The target was ferredoxin.

Target sequence: MNQQYQDCLEACKKCLEACNHCFDACLSEEDVKMMADCIRSDRECADACAFAITAMQSNSPHVREICGLCAEICEACADECAKHDHDHCQHCAEACRKCAEECRKMAV

Starting nanobody sequence: EVQLVESGGGLVQPGGSLRLSCAASGFAVFAYRRAWFRQAPGKEREFVAESRSFGRTDYGASVVGRFTMSRDDSKNTVYLQMNSLRAEDTAVYYCAAGYRDGGEIIVAYWGQGTLVTVSS

In silico complex, binder last:
Amino acid sequence: MNQQYQDCLEACKKCLEACNHCFDACLSEEDVKMMADCIRSDRECADACAFAITAMQSNSPHVREICGLCAEICEACADECAKHDHDHCQHCAEACRKCAEECRKMAV
Amino acid sequence: EVQLVESGGGLVQPGGSLRLSCAASGFAVFAYRRAWFRQAPGKEREFVAESRSFGRTDYGASVVGRFTMSRDDSKNTVYLQMNSLRAEDTAVYYCAAGYRDGGEIIVAYWGQGTLVTVSS
């Protein structure tokens, strides 16, 4: 495992887990229509995190650009999830902010 | 080394137009949000525009409808088209790279600034 990727890998794995959990939890909320933007953001962010994990673990020559894009997507997801009071949304927002921070380091 | 380099400032008459550029290097194009701020003499630095995710742009109330921010991702460059310029637009214009935390933009890197003077 490349040591320089360790913090970013951990953050992306936690963010992927939080976004998948939040995605599913939002679908169980009473007013699913109110959660629609959060649901879409969670799906997109989880996919971006999975891509970044694969890129780092396979030593892709595009890790810098992939992590840059992941940072943007995670930041947008964090902004959306933070609007909602549910515990799963707030936890996801925190994980996404941390993931965006680590991905920005990778993209510099 | 992260660098933000503004260009395109100068002297322009009221009602005129000017286009600013800010070329970035040292980070991948999506890693940071890009924004413009300005500082008039004796005043605090003022938000002008921010490029948000998915093609959205936010503007400060004093410039909305007159200024347009755009970007060229292949060059990691953002632009500010300033139309219908007024004396009140005279300022040093700074580009910024940052991120959002709780609805606020936190600036990680500032450019050196480019002077725009609107005068007869």
């Amino acid at each position: 495992m490349n040591q320089q990727y360790q913090d970013c890998l951990e953050a992306c794995k936690k963010c992927l887990e939080a976004c998948n959990h939040c995605f599913d939890a939002c679908l169980s909320e009473e007013d699913v229509k109110m959660m629609a933007d959060c649901i879409r953001s969670d799906r997109e962010c989880a996919d971006a995190c999975a891509f970044a994990i694969t890129a780092m673990q396979s030593n892709s020559p595009h890790v810098r650009e992939i992590c840059g894009l992941c940072a943007e997507i995670c930041e947008a997801c964090a902004d959306e999830c933070a609007k909602h009071d549910h515990d799963h949304c707030q936890h996801c927002a925190e994980a996404c902010r941390k993931c965006a921070e680590e991905c920005r380091k990778m993209a510099v | 080394e992260v660098q933000l380099v503004e260009s395109g400032g100068g002297l322009v008459q009221p009602g005129g137009s000017l286009r600013l550029s800010c070329a970035a290097s040292g980070f991948a194009v999506f890693a940071y949000r890009r924004a413009w701020f300005r500082q008039a003499p004796g005043k605090e630095r003022e938000f002008v525009a921010e490029s948000r995710s998915f093609g959205r742009t936010d503007y400060g109330a004093s410039v909305v409808g007159r200024f347009t921010m755009s970007r060229d991702d292949s060059k990691n460059t953002v632009y500010l088209q300033m139309n219908s310029l007024r004396a009140e637009d005279t300022a040093v214009y700074y580009c910024a790279a940052g991120y959002r935390d709780g609805g606020e933009i936190i600036v990680a890197y500032w450019g050196q600034g480019t002077l725009v003077t609107v005068s007869s």

All structures and changes in binding described here were computed, and none was checked by experiment.

## Round 1: position 108

The edit was A to D at position 108, in the binder's CDR3 (numbering is sequential along each chain). The alanine had no stable contact with the target. According to the prediction, the edit made the binder better at holding the target, and this design became the baseline. D108 made no stable contact either, so the contacts did not explain the gain.

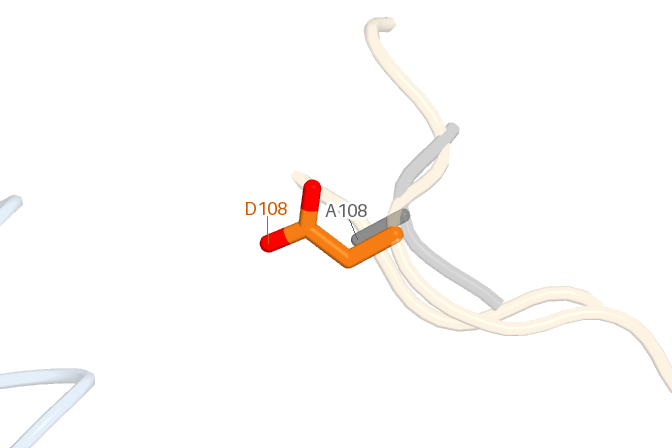
A to D at position 108, with the old side chain gray and the new one orange; target residues, blue in other close-ups, are too distant to appear. Here and below, any dashes link polar atoms that lie close in one sampled model; a bond that most other predictions lack is treated as absent in the text.

## Round 2: positions 30 and 31

Two CDR1 edits came together: F to W at position 30 and A to S at position 31. F30 had rested against target L69, while A31 had grazed target G68, A71, R104 and A107. The modelled double mutant looked like a long step backward, and both edits were dropped. It could not be placed reliably on the target. Both side chains grew, so crowding was plausible, but neither edit could be blamed alone.

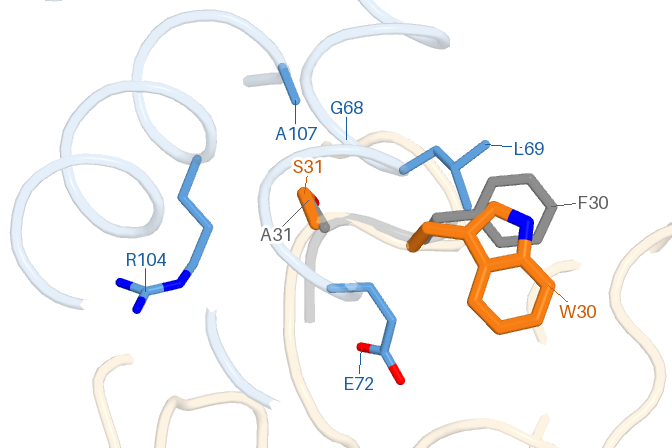
F to W at position 30 and A to S at position 31, with target G68, L69, E72, R104 and A107.

## Round 3: position 99

Y to S at position 99 replaced a CDR3 tyrosine that lay against target R104. Predicted binding moved downward, and the baseline stood. S99 only brushed target E75 and R104. Binder A31 gained a backbone hydrogen bond to target R104, and binder R100 gained packing with target E75 and a salt bridge to D79. These apparently did not make up for losing nonpolar cover over the long side chain of R104.

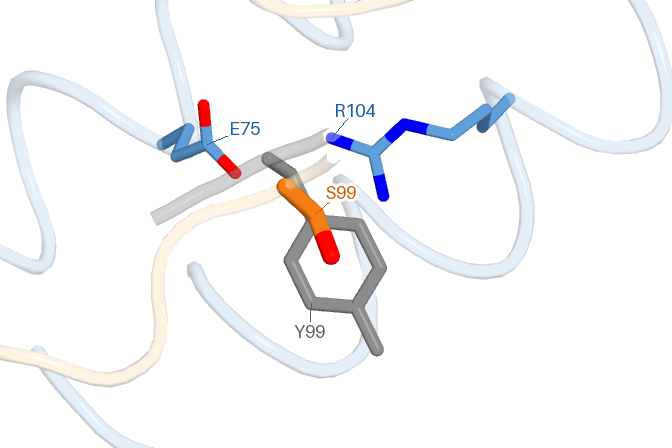
Y to S at position 99, with target E75 and R104.

## Round 4: position 30

F to R at position 30 put a positive charge in place of the CDR1 ring that met target L69. The prediction made this binder far worse at holding the target, and the edit was discarded. No dependable binding pose emerged. A flexible, charged arginine was probably a poor substitute for a compact ring beside leucine.

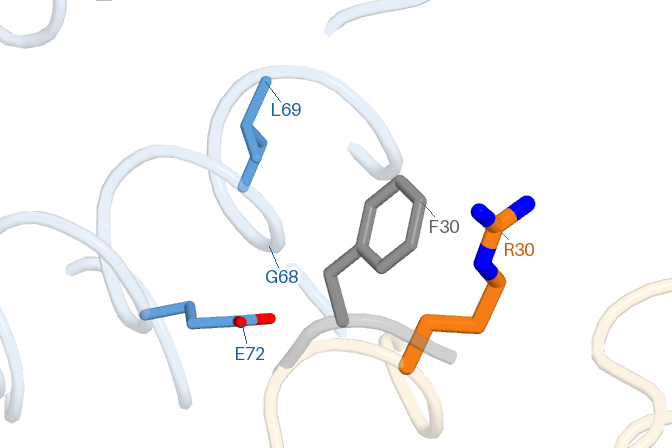
F to R at position 30, overlaid on the baseline pose, with target G68, L69 and E72.

## Round 5: positions 53 and 98

This round paired S to Y at position 53, in CDR2, with G to T at position 98, in CDR3. S53 had sat against target E72, and G98 had no lasting target contact. The mutant looked like a step backward in the model and was not kept. Y53 only skimmed E72, and T98 still lacked a steady partner. Tyrosine may have fitted poorly, or threonine may have restricted the loop; the effects were not separated.

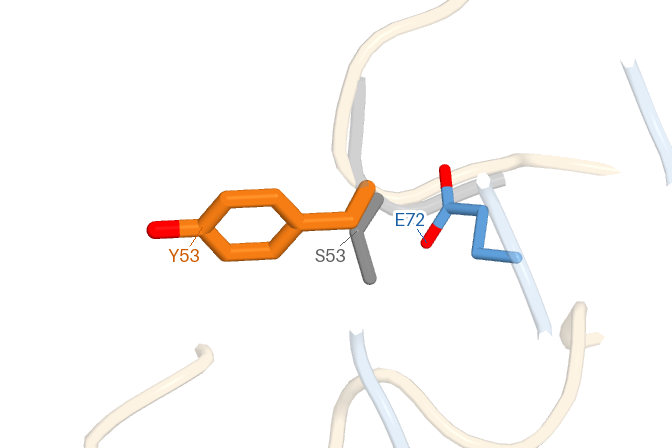
S to Y at position 53, with target E72.

## Round 6: position 28

The edit was A to N at position 28, in CDR1. The alanine had nestled against target R64 and shared a backbone-to-backbone hydrogen bond with target A107. Computed binding went sharply downward, so alanine stayed. The variant had no trustworthy pose. Asparagine may have been too large for a spot where the two backbones approached so closely.

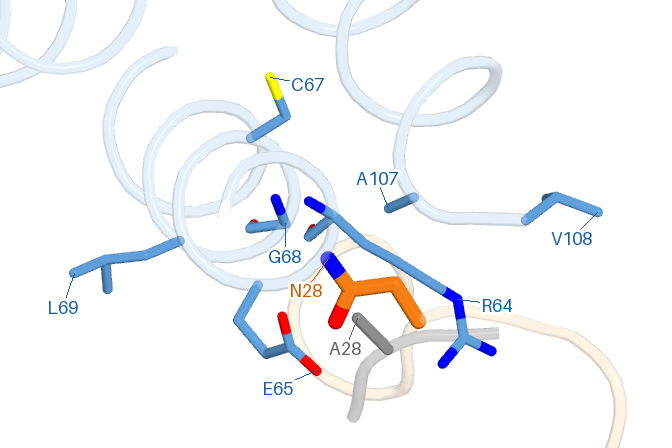
A to N at position 28, overlaid on the baseline pose, with target residues including R64, E65, G68 and A107.

## Round 7: position 28

A to G at position 28 removed the methyl group from the same residue, which touched target R64 and bonded to A107. According to the prediction, this left the binder much worse at holding the target, and the baseline was unchanged. Its placement was again uncertain. Glycine can form the same backbone bond, so lost packing or added flexibility seemed the likelier cause. With round 6, this suggested a narrow size preference.

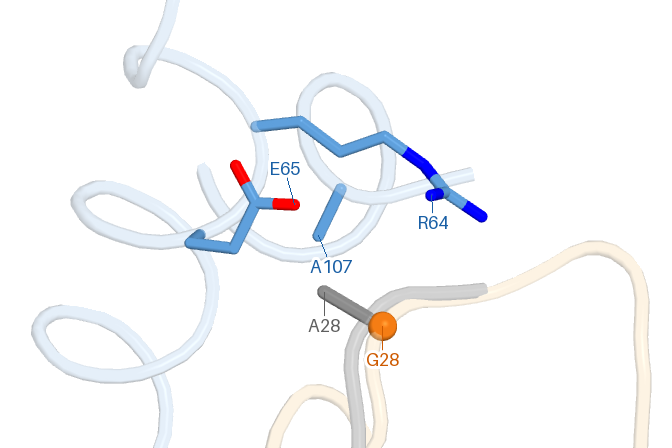
A to G at position 28, overlaid on the baseline pose, with target R64, E65 and A107.

## Round 8: position 31

A to D at position 31 changed a CDR1 residue in light contact with target G68, A71, R104 and A107. The modelled mutant looked like a major step backward and was set aside. No convincing complex was found. Although R104 offered an opposite charge nearby, the site probably had too little room or water for a carboxylate.

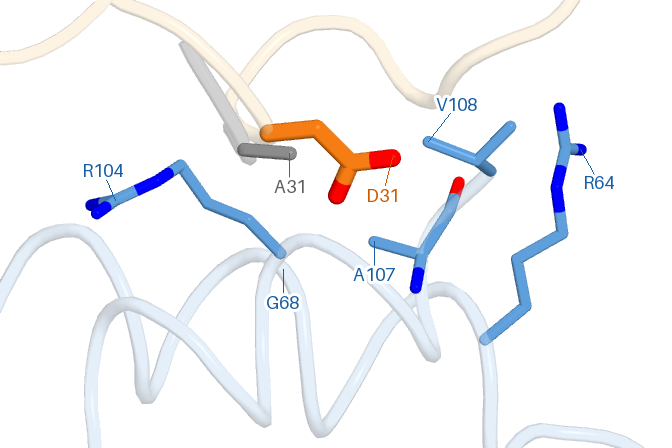
A to D at position 31, overlaid on the baseline pose, with target R64, G68, R104, A107 and V108.

## Round 9: position 99

Y to D at position 99 exchanged the CDR3 ring lying on target R104 for a short acid. The predicted direction for binding was steeply downward, and the edit was dropped. The model could not settle on a pose. As with serine, the result suggested that this position needed nonpolar contact with R104, which an opposite charge could not replace.

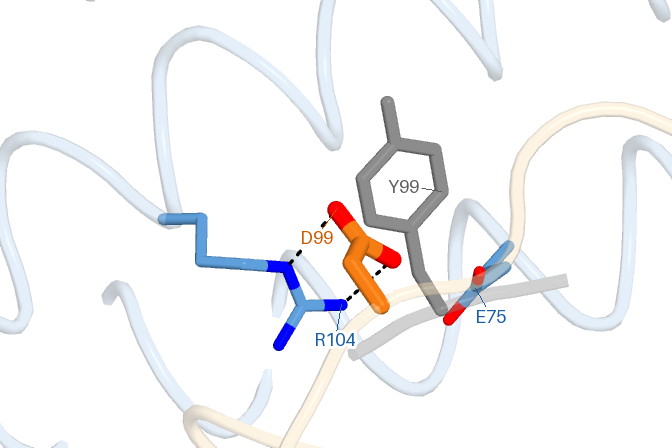
Y to D at position 99, with target E75 and R104.

## Round 10: position 31

A to I at position 31 enlarged the CDR1 alanine that grazed target G68, A71, R104 and A107. The binder was predicted to hold the target far less well, so A31 remained. It adopted a different pose, with I31 against target E94 and making a backbone hydrogen bond to target R97. The likely reading was that the original pose could not accommodate extra bulk here, even nonpolar bulk.

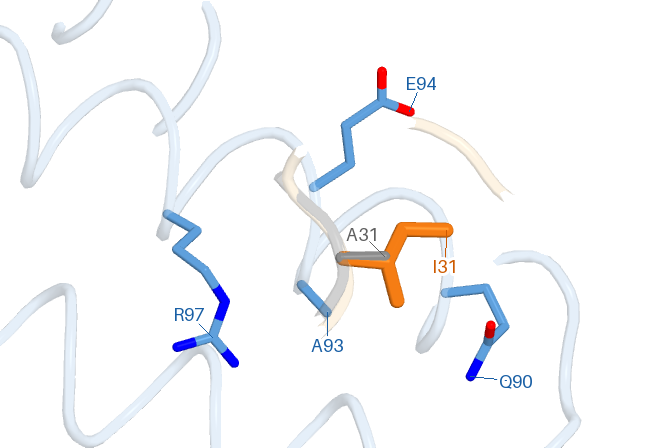
A to I at position 31, with the old binder overlaid on the new pose beside target Q90, A93, E94 and R97.

## Round 11: position 27

F to L at position 27 replaced the CDR1 ring that leaned on target V108. In the model, the mutant looked like a step backward, and it was not adopted. L27 made only glancing contact with target R64, A107 and V108, while binder V2 gained packing against V108. Leucine stayed hydrophobic but probably lacked the reach and broad face of phenylalanine.

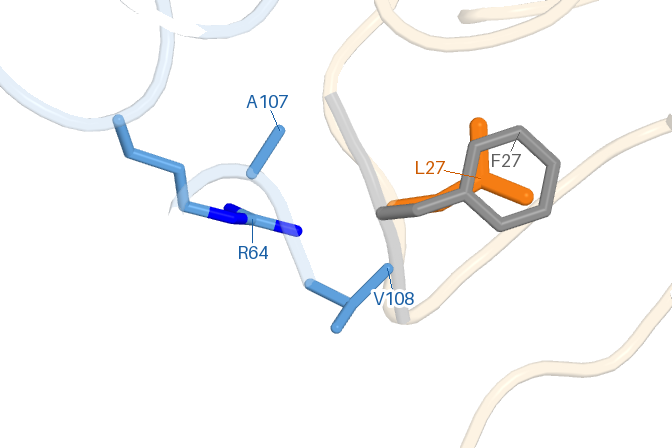
F to L at position 27, with target R64, A107 and V108.

## Round 12: position 52

R to W at position 52 altered a CDR2 arginine that just reached target E72. Predicted binding showed no clear movement, and the baseline kept arginine. W52 touched E72 just as lightly, and binder S53 gained a backbone hydrogen bond to it. Tolerance of such different chemistry suggested that this side chain contributed little.

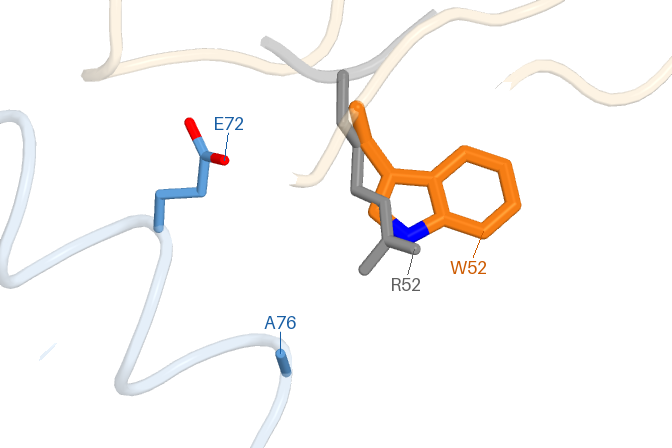
R to W at position 52, with target E72 and A76.

## Round 13: positions 32 and 53

The edits were Y to H at position 32, in CDR1, and S to G at position 53, in CDR2. Y32 had pressed against target R104, and S53 against target E72. According to the prediction, the pair made the binder far worse at holding the target, and neither was retained. There was no reliable pose to inspect. Histidine may have covered R104 poorly, or glycine may have loosened CDR2.

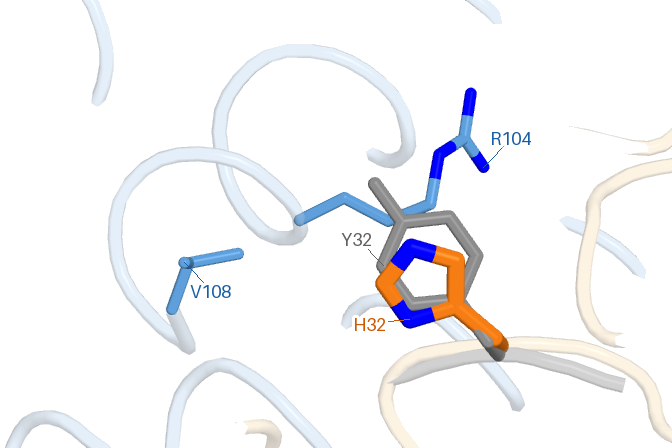
Y to H at position 32, with target R104 and V108.

## Round 14: positions 27 and 32

F to Y at position 27 was combined with Y to H at position 32. These CDR1 residues had contacted target V108 and R104, respectively. The computed mutant looked like a large step backward, leaving the baseline in place. Its position on the target was unresolved. H32 was common to this round and the previous one, which cast suspicion on it, but it was never tested alone, and the hydroxyl of Y27 could also have mattered.

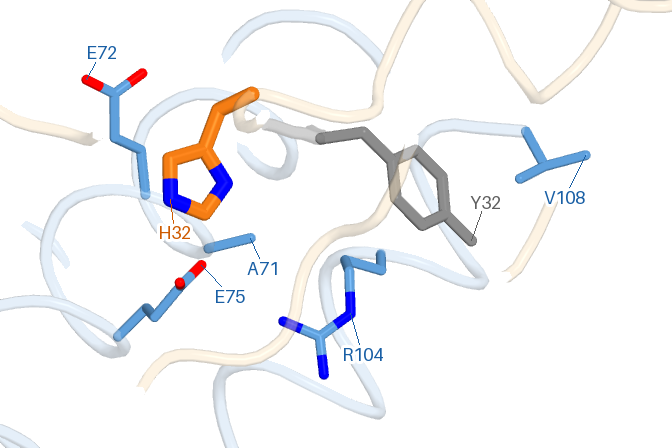
Y to H at position 32, overlaid on the baseline pose, with target A71, E72, E75, R104 and V108.

## Round 15: positions 30 and 32

F to H at position 30 came with Y to F at position 32, both in CDR1. F30 had lain against target L69, and Y32 against target R104. Predicted binding moved upward, and both edits joined D108 in the baseline.

H30 contacted target L69 and E72 and hydrogen-bonded to E72, while F32 met both R104 and V108 of the target. Histidine plausibly suited the boundary between a leucine and an acid, and phenylalanine the nonpolar surface near valine. Neither edit could be credited separately.

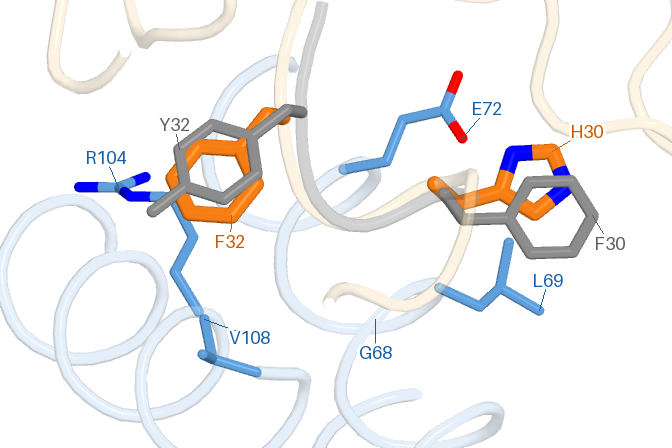
F to H at position 30 and Y to F at position 32, with target G68, L69, E72, R104 and V108.

## Round 16: position 99

Y to V at position 99 swapped the CDR3 ring on target R104 for a small, branched side chain. The prediction had this binder holding the target better, and it became the baseline.

V99 preserved the packing against R104. Binder R33 and S53 gained packing with target E72, and binder F54 with target I73, although R33 lost its salt bridge to target D79. Unlike serine or aspartate, valine offered a nonpolar surface, and its smaller size relative to tyrosine may have let neighbouring loops settle closer.

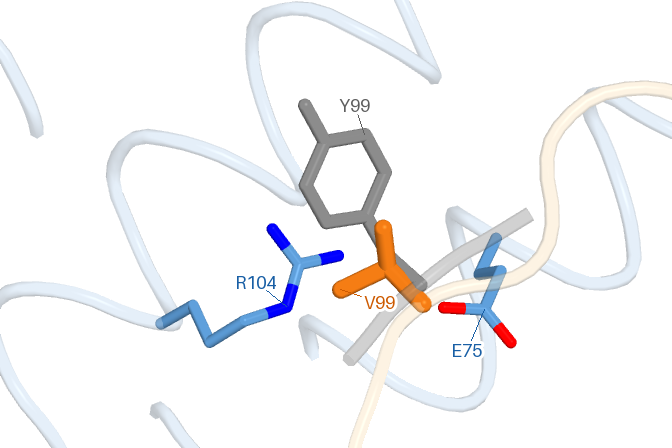
Y to V at position 99, with target E75 and R104.

## Round 17: position 32

F to V at position 32 shortened the CDR1 side chain spanning target R104 and V108. The modelled mutant looked like a severe step backward, so F32 stayed. No binding arrangement was predicted with confidence. Valine was probably too short to fill the space that tyrosine or phenylalanine had occupied.

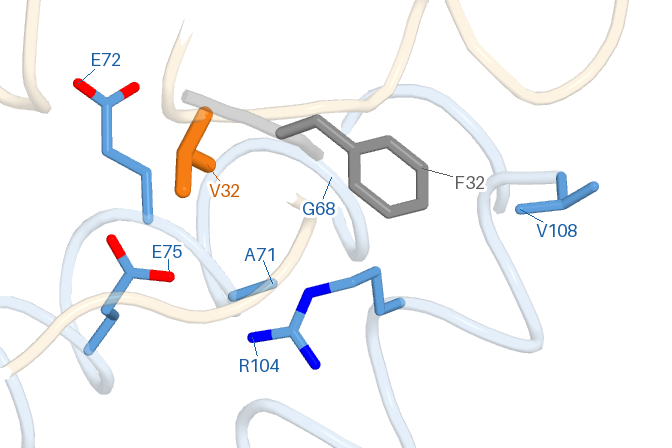
F to V at position 32, overlaid on the baseline pose, with target residues including E72, E75, R104 and V108.

## Round 18: position 27

F to K at position 27 replaced the CDR1 ring beside target V108 with a charged chain. Computed binding fell steeply, and the edit was rejected. The variant could not be positioned with any certainty. Lysine likely gave up hydrophobic packing and may also have been repelled by nearby target R64.

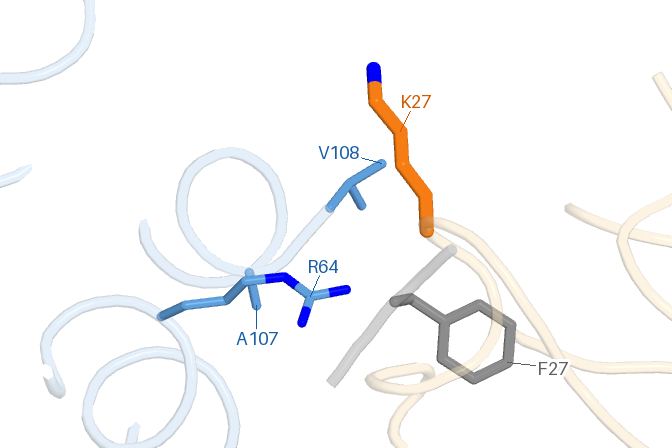
F to K at position 27, overlaid on the baseline pose, with target R64, A107 and V108.

## The final design and what the predictions favored

The best design came from round 16. It carried F to H at position 30, Y to F at position 32, Y to V at position 99 and A to D at position 108. It was predicted to bind far better than the starting nanobody, with moderate confidence in the modelled interface.

Final sequence: EVQLVESGGGLVQPGGSLRLSCAASGFAVHAFRRAWFRQAPGKEREFVAESRSFGRTDYGASVVGRFTMSRDDSKNTVYLQMNSLRAEDTAVYYCAAGVRDGGEIIVDYWGQGTLVTVSS

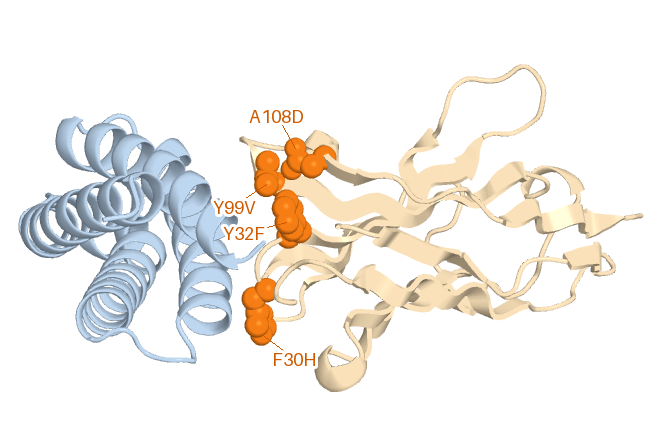
The whole final complex, with the target pale blue, the binder pale orange and the side chains that differ from the start as orange spheres.

On this largely helical site, the predictions favored a closely fitted CDR1. That meant phenylalanine at binder position 27 against target V108, alanine at 28 beside target R64 with its backbone bonded to A107, and a small alanine at 31. Histidine at 30, meeting target L69 and E72, was favored together with phenylalanine at 32, covering target R104 and V108. In CDR3, they favored a compact nonpolar residue at 99 against target R104 and, for unexplained reasons, aspartate at 108.

Binder R33 and R100 formed modelled salt bridges to target E75 and D79, respectively, and binder F54 covered target I73 and A76, but none of the three was varied. Binder S53 lay against target E72 and was changed only alongside other edits, while position 52 tolerated tryptophan.

The predictions argued against growing or shrinking binder residue 28, adding bulk at 31, giving up the six-membered rings at 27 and 32, and placing short polar residues at 99. They also disfavored charged side chains at 27, 30, 31 and 99, even where the target had an opposite charge nearby.